The target is a hexosyltransferase from Crustacea, possibly a single domain of it: MEVRVLCWVMTQPKNHESKARHIKATWGRRCNILLFMSSVNDSSLPAIALPVGEGREHLWEKTREAFRYIYQRHFQDADWFFKADDDT

The starting binder is a nanobody, with both chains numbered sequentially: QVQLVESGGGSVQPGGSLRLSCVVSGYTDSVYLTGWFRQVPGKGLEWVSGIETYDGDTYYADSVKGRFTISQDNAKNTVYLQMNSLKPEDTAMYYCAALAEVEGHHVLKRYWGKGTQVTVSS

Predicted starting complex, target first:
Amino acid sequence: MEVRVLCWVMTQPKNHESKARHIKATWGRRCNILLFMSSVNDSSLPAIALPVGEGREHLWEKTREAFRYIYQRHFQDADWFFKADDDT
Amino acid sequence: QVQLVESGGGSVQPGGSLRLSCVVSGYTDSVYLTGWFRQVPGKGLEWVSGIETYDGDTYYADSVKGRFTISQDNAKNTVYLQMNSLKPEDTAMYYCAALAEVEGHHVLKRYWGKGTQVTVSS
């Protein structure tokens, strides 16, 4: 029985090319599915635009919207779901 | 760990109503989201509805909006799906499904119930 892991990484547009790309090239390779949660889409990561502004005051809303997205779209795709931030 | 037990399925005529229940047991404080998926034989699972444990926010698939209502009674650790105006296309096996935290807020595991059958036919 295979254990499938979805990793989602909280990130923001200014970090896509630096921190997010680094994660994708390193430990993100160990995830069966790797998603970056952002305010701007970027299909190359991939980054998912959540309907929430960036900044510390929106962090809880952003986390909630990420859970909603994963539950609706990816619940069937993995057995374990790992949340990470883009700051290693 | 978390266990989910569904009940309330059955047969009704089109236009009828049913209320499904999902009793959540075990480490219930770790549950972030509970909801319902359904599967028509020979088709994949379809997400139906979800409710956030702490905020009570509810979500619905477009195909059930206005007909189904999800709710929770946290004192009983139970999530309900009230299904009104049922149609033959609502016929499916309905599964309770939850996301719950295992190790702090960084690792979540999915849990499934065993399902309860809903049949809508003349």

All structures and effects on binding described here come from computation, not experiment.

## Candidate 1

Should I prioritize Gly35Asp + Tyr59Gln when choosing which binders to make?

Result: No, predicted binding falls sharply. In the parent, the best design so far, Gly35 in CDR1 makes a backbone hydrogen bond to target Tyr71, and Tyr59 in CDR2 rests against and hydrogen-bonds to target Arg68. The candidate cannot be placed reliably, so its contacts are unknown. Crowding a charge beside Tyr71 could be costly, as could losing the ring at 59.

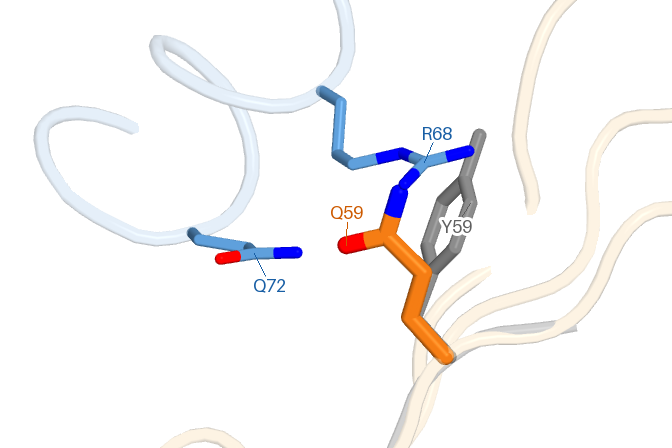
Tyr59Gln, overlaid on the parent's pose near target Arg68 and Gln72, with the old side chain gray, the new one orange and target residues blue. Throughout, dashed lines are the polar contacts of just the one model drawn; the text counts only contacts that most of the models share.

## Candidate 2

What does Lys109Pro do to binding?

Result: It is predicted to weaken binding. Lys109 in CDR3 lies against target Trp80, between binder residues whose backbones pair with target Phe81 and Asp79. The variant's placement is uncertain, but proline restricts the backbone and may distort this strand-like pairing.

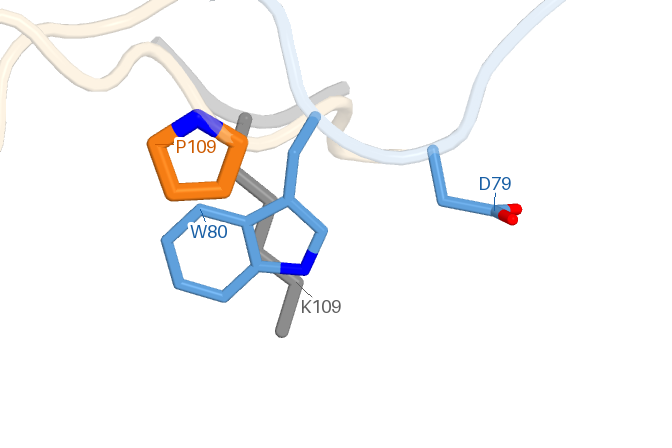
Lys109Pro beside target Asp79 and Trp80.

## Candidate 3

After Ala97Glu + His106Ser, does the binder hold the target more or less avidly?

Result: Less avidly, the prediction suggests. In the parent's CDR3, Ala97 touches target Phe75 and hydrogen-bonds through its backbone to target Tyr71, while His106 lies against target Phe82 and pairs backbones with Lys83. No dependable pose emerges. Glutamate may suit the aromatic surroundings poorly, and serine offers Phe82 less surface, but their effects cannot be separated.

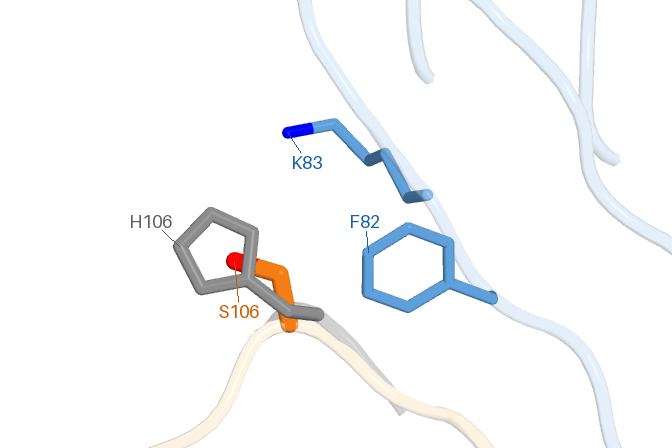
His106Ser beside target Phe82 and Lys83.

## Candidate 4

Should I prioritize Thr34Ile?

Result: Yes, predicted binding rises, and this candidate becomes the parent. Threonine and isoleucine at this CDR1 position both only graze target Tyr71, so the contacts do not explain the gain. The more hydrophobic side chain might help settle the nanobody's own structure.

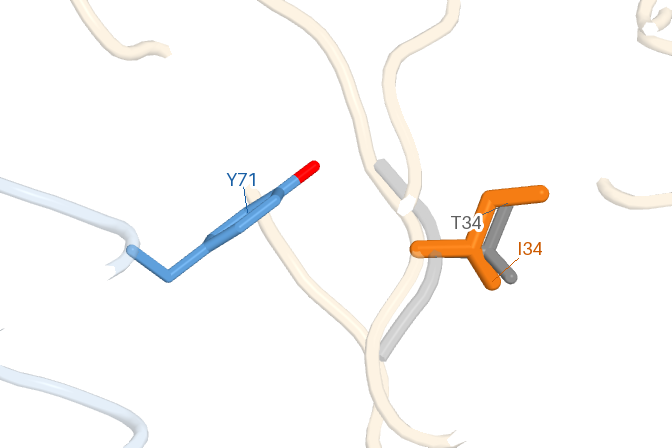
Thr34Ile near target Tyr71.

## Candidate 5

What does Leu33His + Asp55Ser do to binding?

Result: Nothing notable; predicted binding holds steady, and the parent stays. In CDR1, His33 keeps leucine's contacts with target Phe67 and Tyr71 and also reaches Arg68. In CDR2, Ser55 gives up aspartate's salt bridge to target Arg64 and hardly touches it. Either both changes matter little, or a gain offsets a loss.

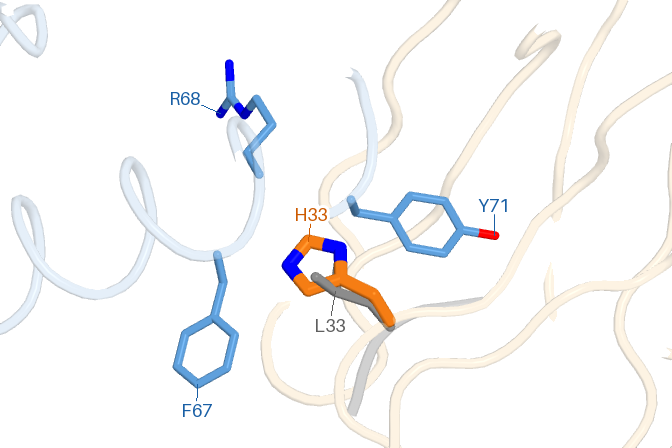
Leu33His among target Phe67, Arg68 and Tyr71.

## Candidate 6

With Ala98Arg + Tyr111Trp, is the target bound more or less avidly?

Result: Much less avidly, by prediction. Both CDR3 positions brush target Phe75 before and after, and position 98 loses its faint contact with target Tyr71. The larger change is at binder Arg110, which loses its packing against target Ala78 and Asp79 and its backbone bond to Asp79, and sits near the like-charged target Arg4. The added bulk may push this part of the loop out of place.

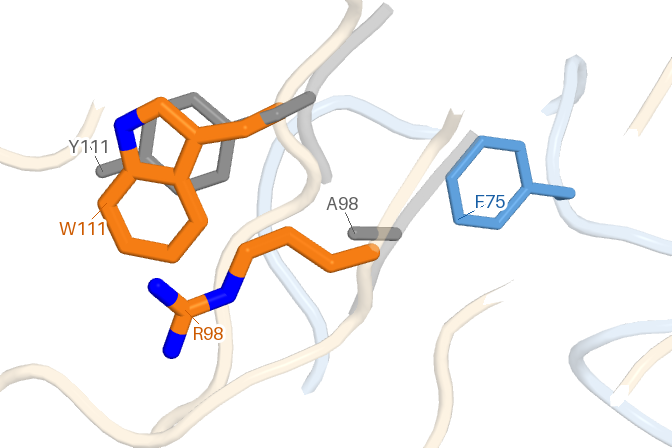
Ala98Arg + Tyr111Trp near target Phe75.

## Candidate 7

Is Tyr111Asn worth prioritizing?

Result: No, binding is expected to fall. Tyr111 only skims target Phe75, and asparagine makes no consistent target contact. Elsewhere, binder Tyr54 gains contact with target Trp60, and binder His106 with target Phe82 and Lys83, so the contacts explain the decline poorly. Tyrosine may help support CDR3's shape.

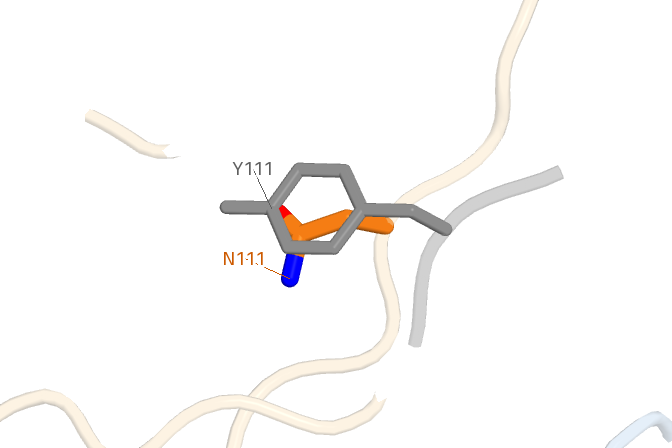
Tyr111Asn, with no target residue close enough to draw.

## Candidate 8

How does Ile34Tyr + Arg110Trp affect binding?

Result: It greatly weakens predicted binding, leaving no trustworthy pose. The parent's Ile34 scarcely meets target Tyr71, but its Arg110 hydrogen-bonds to the backbone of target Phe75, Gln76 and Ala78, forms a salt bridge with Asp79 and lies against Phe81. Tryptophan cannot reproduce that charged network. This is a likely cause, although tyrosine at 34 could also contribute.

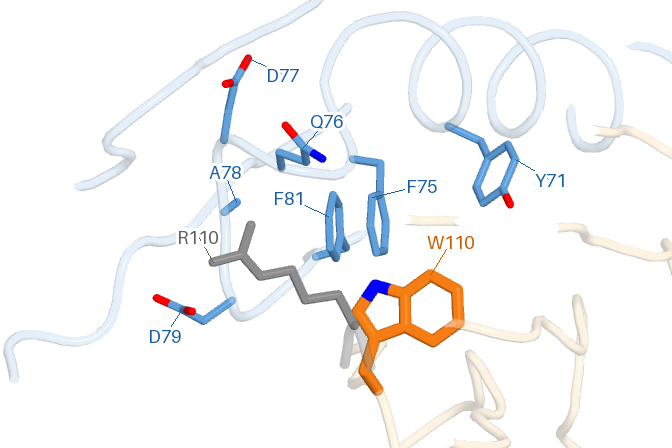
Arg110Trp beside the target loop from Phe75 to Asp79, with Tyr71 and Phe81.

## Candidate 9

Does Gly35Leu make the binder more or less avid?

Result: Less avid, in the model. Leucine reaches target Phe75, but the backbone bond from position 35 to target Tyr71 disappears. Binder framework residues Phe37 and Trp47 also lose Tyr71, and Leu45 no longer rests on target Gln76. New contacts from binder Glu52 to Tyr71 and Phe37 to Gln76 do not make up for this. Glycine probably leaves room for Tyr71, which also fits the decline in the candidate carrying Gly35Asp.

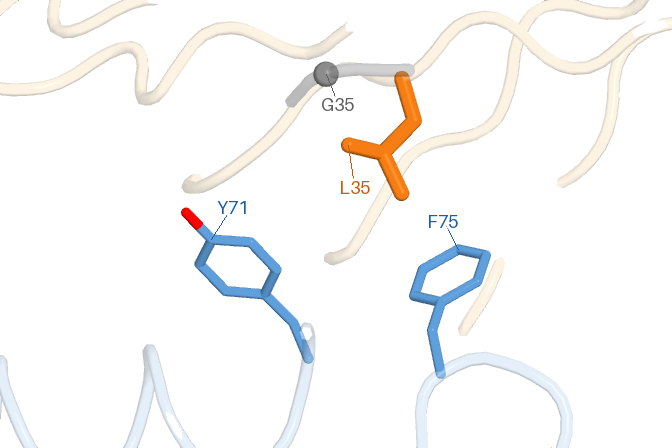
Gly35Leu beside target Tyr71 and Phe75.

## Candidate 10

Should Glu52Asp + Leu99Val be a priority?

Result: No, modelled binding drops steeply. In CDR2, the shorter acid at 52 moves its salt bridge from target Arg68 to Arg64. In CDR3, Val99 keeps target Phe75 but trades Phe81 for Tyr71. Binder Arg110 also loses packing against target Ala78 and Asp79 and approaches target Arg4. Leucine's reach toward Phe81 may help seat the loop, though neither shortening is tried alone.

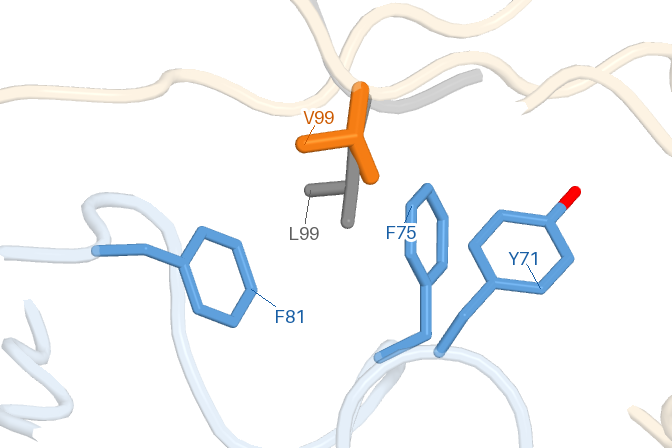
Leu99Val among target Tyr71, Phe75 and Phe81.

## Candidate 11

What does Leu33Val + Tyr59Phe do to binding?

Result: It strengthens predicted binding, and both mutations pass into the new parent. Val33 preserves the contacts with target Phe67 and Tyr71. Phe59 stays against target Arg68 while exchanging Gln72 for Tyr71. A ring without a hydroxyl may fit this part of the target helix better, but the credit belongs to the pair.

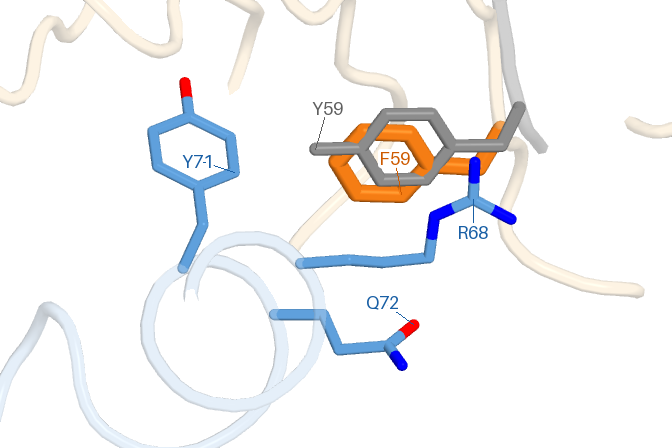
Tyr59Phe beside target Arg68, Tyr71 and Gln72.

## Candidate 12

After His106Phe, does the binder grip more or less avidly?

Result: Apparently neither; computed binding looks unchanged, and the parent is kept. Phenylalanine lies against target Phe82 as histidine does, and the backbone pairing with target Lys83 persists. Either ring seems to serve.

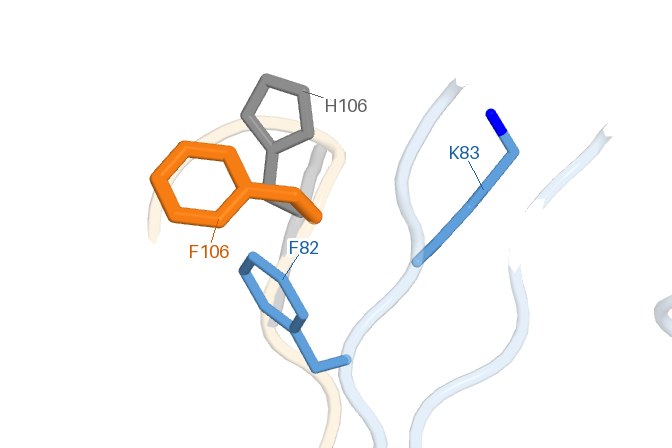
His106Phe beside target Phe82 and Lys83.

## Candidate 13

Should I put Ile34Met + Tyr54Phe high on my list?

Result: There is no particular reason to; predicted binding is about the same, and neither mutation is carried forward. Met34, like isoleucine, makes only glancing contact with target Tyr71. In CDR2, Phe54 lacks tyrosine's steady contact with target Trp60, which suggests that this contact contributes little unless methionine compensates.

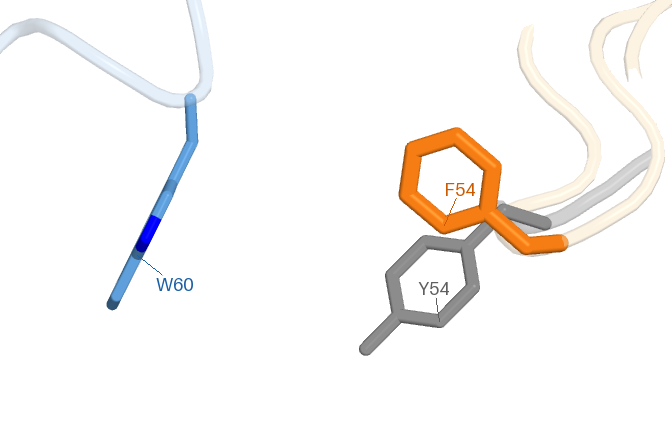
Tyr54Phe near target Trp60.

## Candidate 14

What effect does Ala97Tyr + Val102Leu have on binding?

Result: It is predicted to weaken binding severely. In CDR3, Leu102 touches target Trp80 just as valine does. Tyr97 presses against target Tyr71 and Phe75 but loses alanine's backbone bond to Tyr71. Binder Gly35 and Phe37 also lose Tyr71, which now meets binder Glu52, and binder Leu45 loses its backbone bond to target Gln76. The resemblance to Gly35Leu suggests crowding at 97, although that mutation is not isolated.

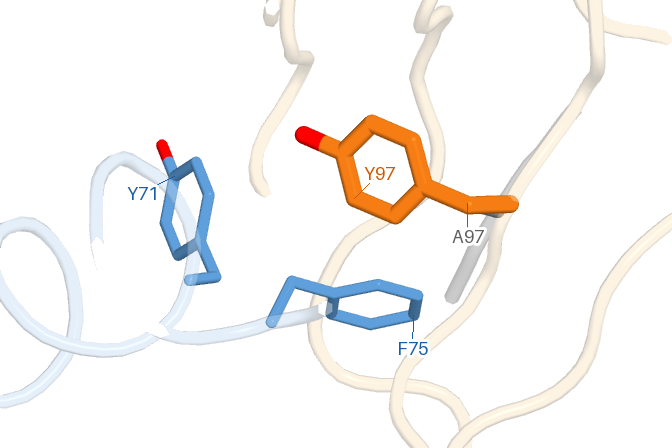
Ala97Tyr beside target Tyr71 and Phe75.

## Candidate 15

With Asp55Ala + Lys109Val, does the binder hold on more or less avidly?

Result: Far less avidly, according to the prediction. Ala55 touches target Arg64 without a salt bridge, and Val109 only grazes target Asp79 and Trp80, where lysine lies along Trp80. Binder Val102 also loses Trp80, binder Glu52 and Asp57 lose their salt bridges to target Arg68, and binder Arg110 nears target Arg4. Since the candidate with Asp55Ser holds steady without the Arg64 bridge, losing lysine's long side chain is the likelier cause.

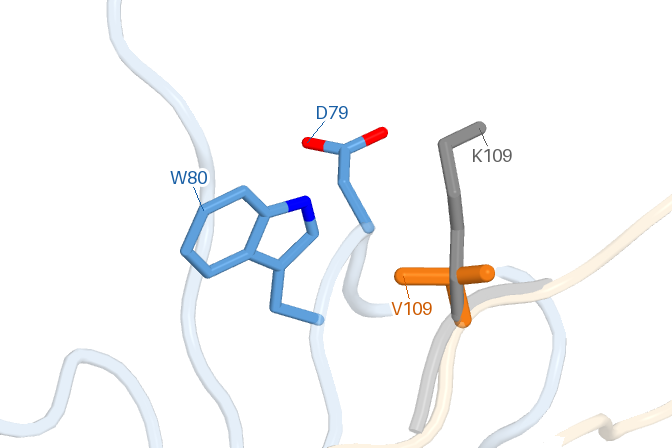
Lys109Val near target Asp79 and Trp80.

## Candidate 16

Should I prioritize Asp57Tyr + Leu108Phe?

Result: Yes, binding is expected to rise, and this candidate becomes the parent. In CDR2, Tyr57 replaces a salt bridge to target Arg68 with packing against it. In CDR3, Phe108 keeps the contacts with target Trp8 and Phe67 and the backbone bond to Phe81, though it no longer nestles against that residue. Rings can suit both arginine's flat charged group and an aromatic patch, so either mutation could be helping.

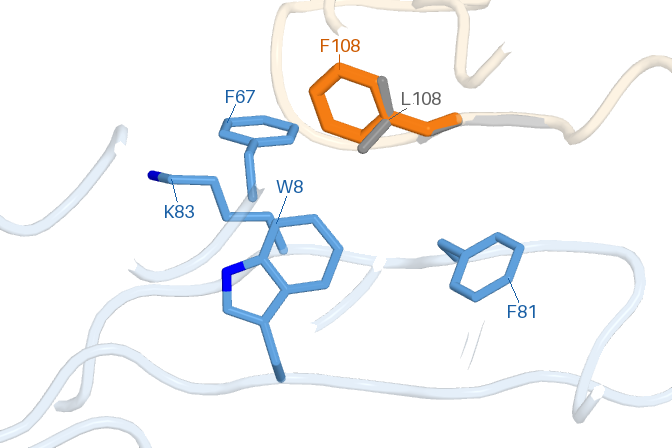
Leu108Phe among target Trp8, Phe67, Phe81 and Lys83.

## Candidate 17

What does Glu52Tyr do to binding?

Result: It strengthens modelled binding and is carried into the parent. Glutamate touches target Arg64 and forms a salt bridge with Arg68, whereas tyrosine lies against Arg64 and Phe67. The gain comes even though that bridge is lost and binder Tyr57 also leaves Arg68. Covering the arginine and its aromatic neighbour appears to be worth more here than pairing charges.

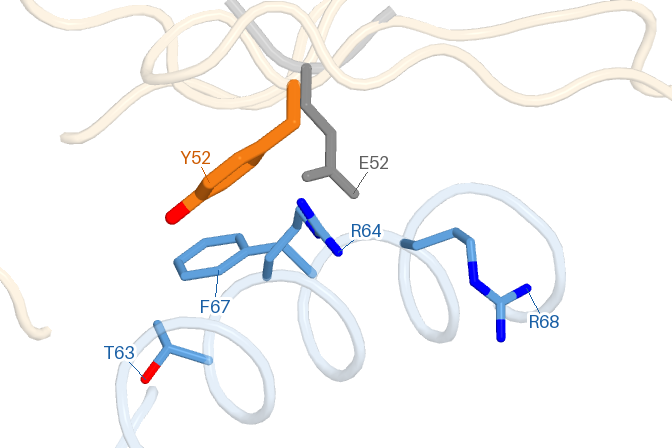
Glu52Tyr beside target Thr63, Arg64, Phe67 and Arg68.

## Candidate 18

In this parent, does His106Phe make the binder more or less avid?

Result: Apparently neither; predicted binding is essentially unchanged, so histidine stays. Phenylalanine retains the contact with target Phe82 and the backbone pairing with Lys83, but lacks histidine's additional hydrogen bond to the Lys83 backbone. Binder Leu45 gains a backbone bond to target Gln76. Once again the two rings seem interchangeable.

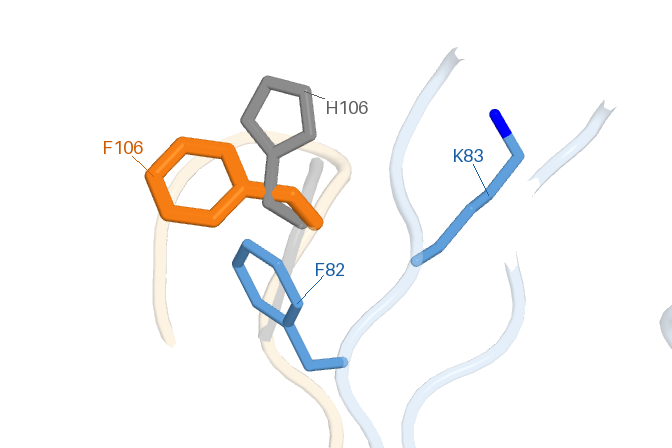
His106Phe next to target Phe82 and Lys83.

## What the predictions favor

The best design is candidate 17, which carries Leu33Val + Thr34Ile + Glu52Tyr + Asp57Tyr + Tyr59Phe + Leu108Phe. Its interface is modelled with confidence, and its predicted binding is far better than that of the starting nanobody.

Its sequence is: QVQLVESGGGSVQPGGSLRLSCVVSGYTDSVYVIGWFRQVPGKGLEWVSGIYTYDGYTFYADSVKGRFTISQDNAKNTVYLQMNSLKPEDTAMYYCAALAEVEGHHVFKRYWGKGTQVTVSS

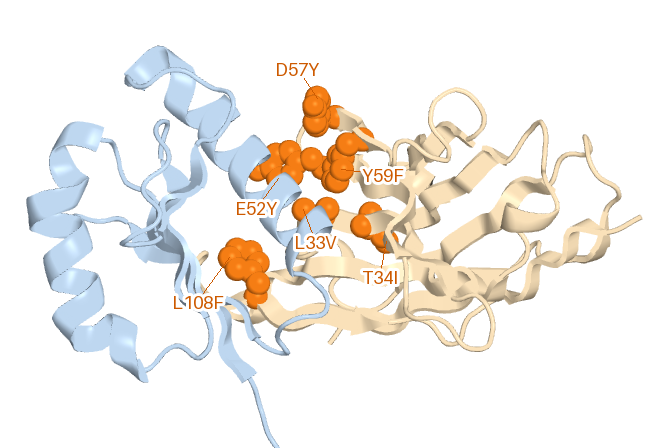
The whole final complex, with the target pale blue, the binder pale orange and side chains that differ from the start as orange spheres.

Around target Tyr71 and Phe75, the predictions favor a hydrophobic surface with room left in it. Binder Val33, Phe37, Trp47, Leu99 and Trp112 supply the surface, while the small Gly35 and Ala97 hydrogen-bond to Tyr71 through their backbones. Just beside this contact, isoleucine at 34 is preferred to threonine.

Along the target helix bearing Arg64, Phe67 and Arg68, the predictions favor aromatic side chains. The evidence is clearest for binder Tyr52, since Tyr57 and Phe59 each arrive with another mutation. Binder Asp55 keeps a salt bridge to Arg64, though it may be dispensable.

From target Asp79 to Lys83, they favor a CDR3 that pairs backbone to backbone. That means histidine or phenylalanine at binder position 106, a hydrophobic side chain such as phenylalanine at 108, lysine along target Trp80 at 109, and arginine at 110 to engage target Asp79 and the loop before it.

The changes to avoid, several inferred only from paired mutations, are bulk or charge at binder positions 35 and 97, shortening Leu99, proline or valine at 109, asparagine at 111, and substitutions that remove or displace Arg110.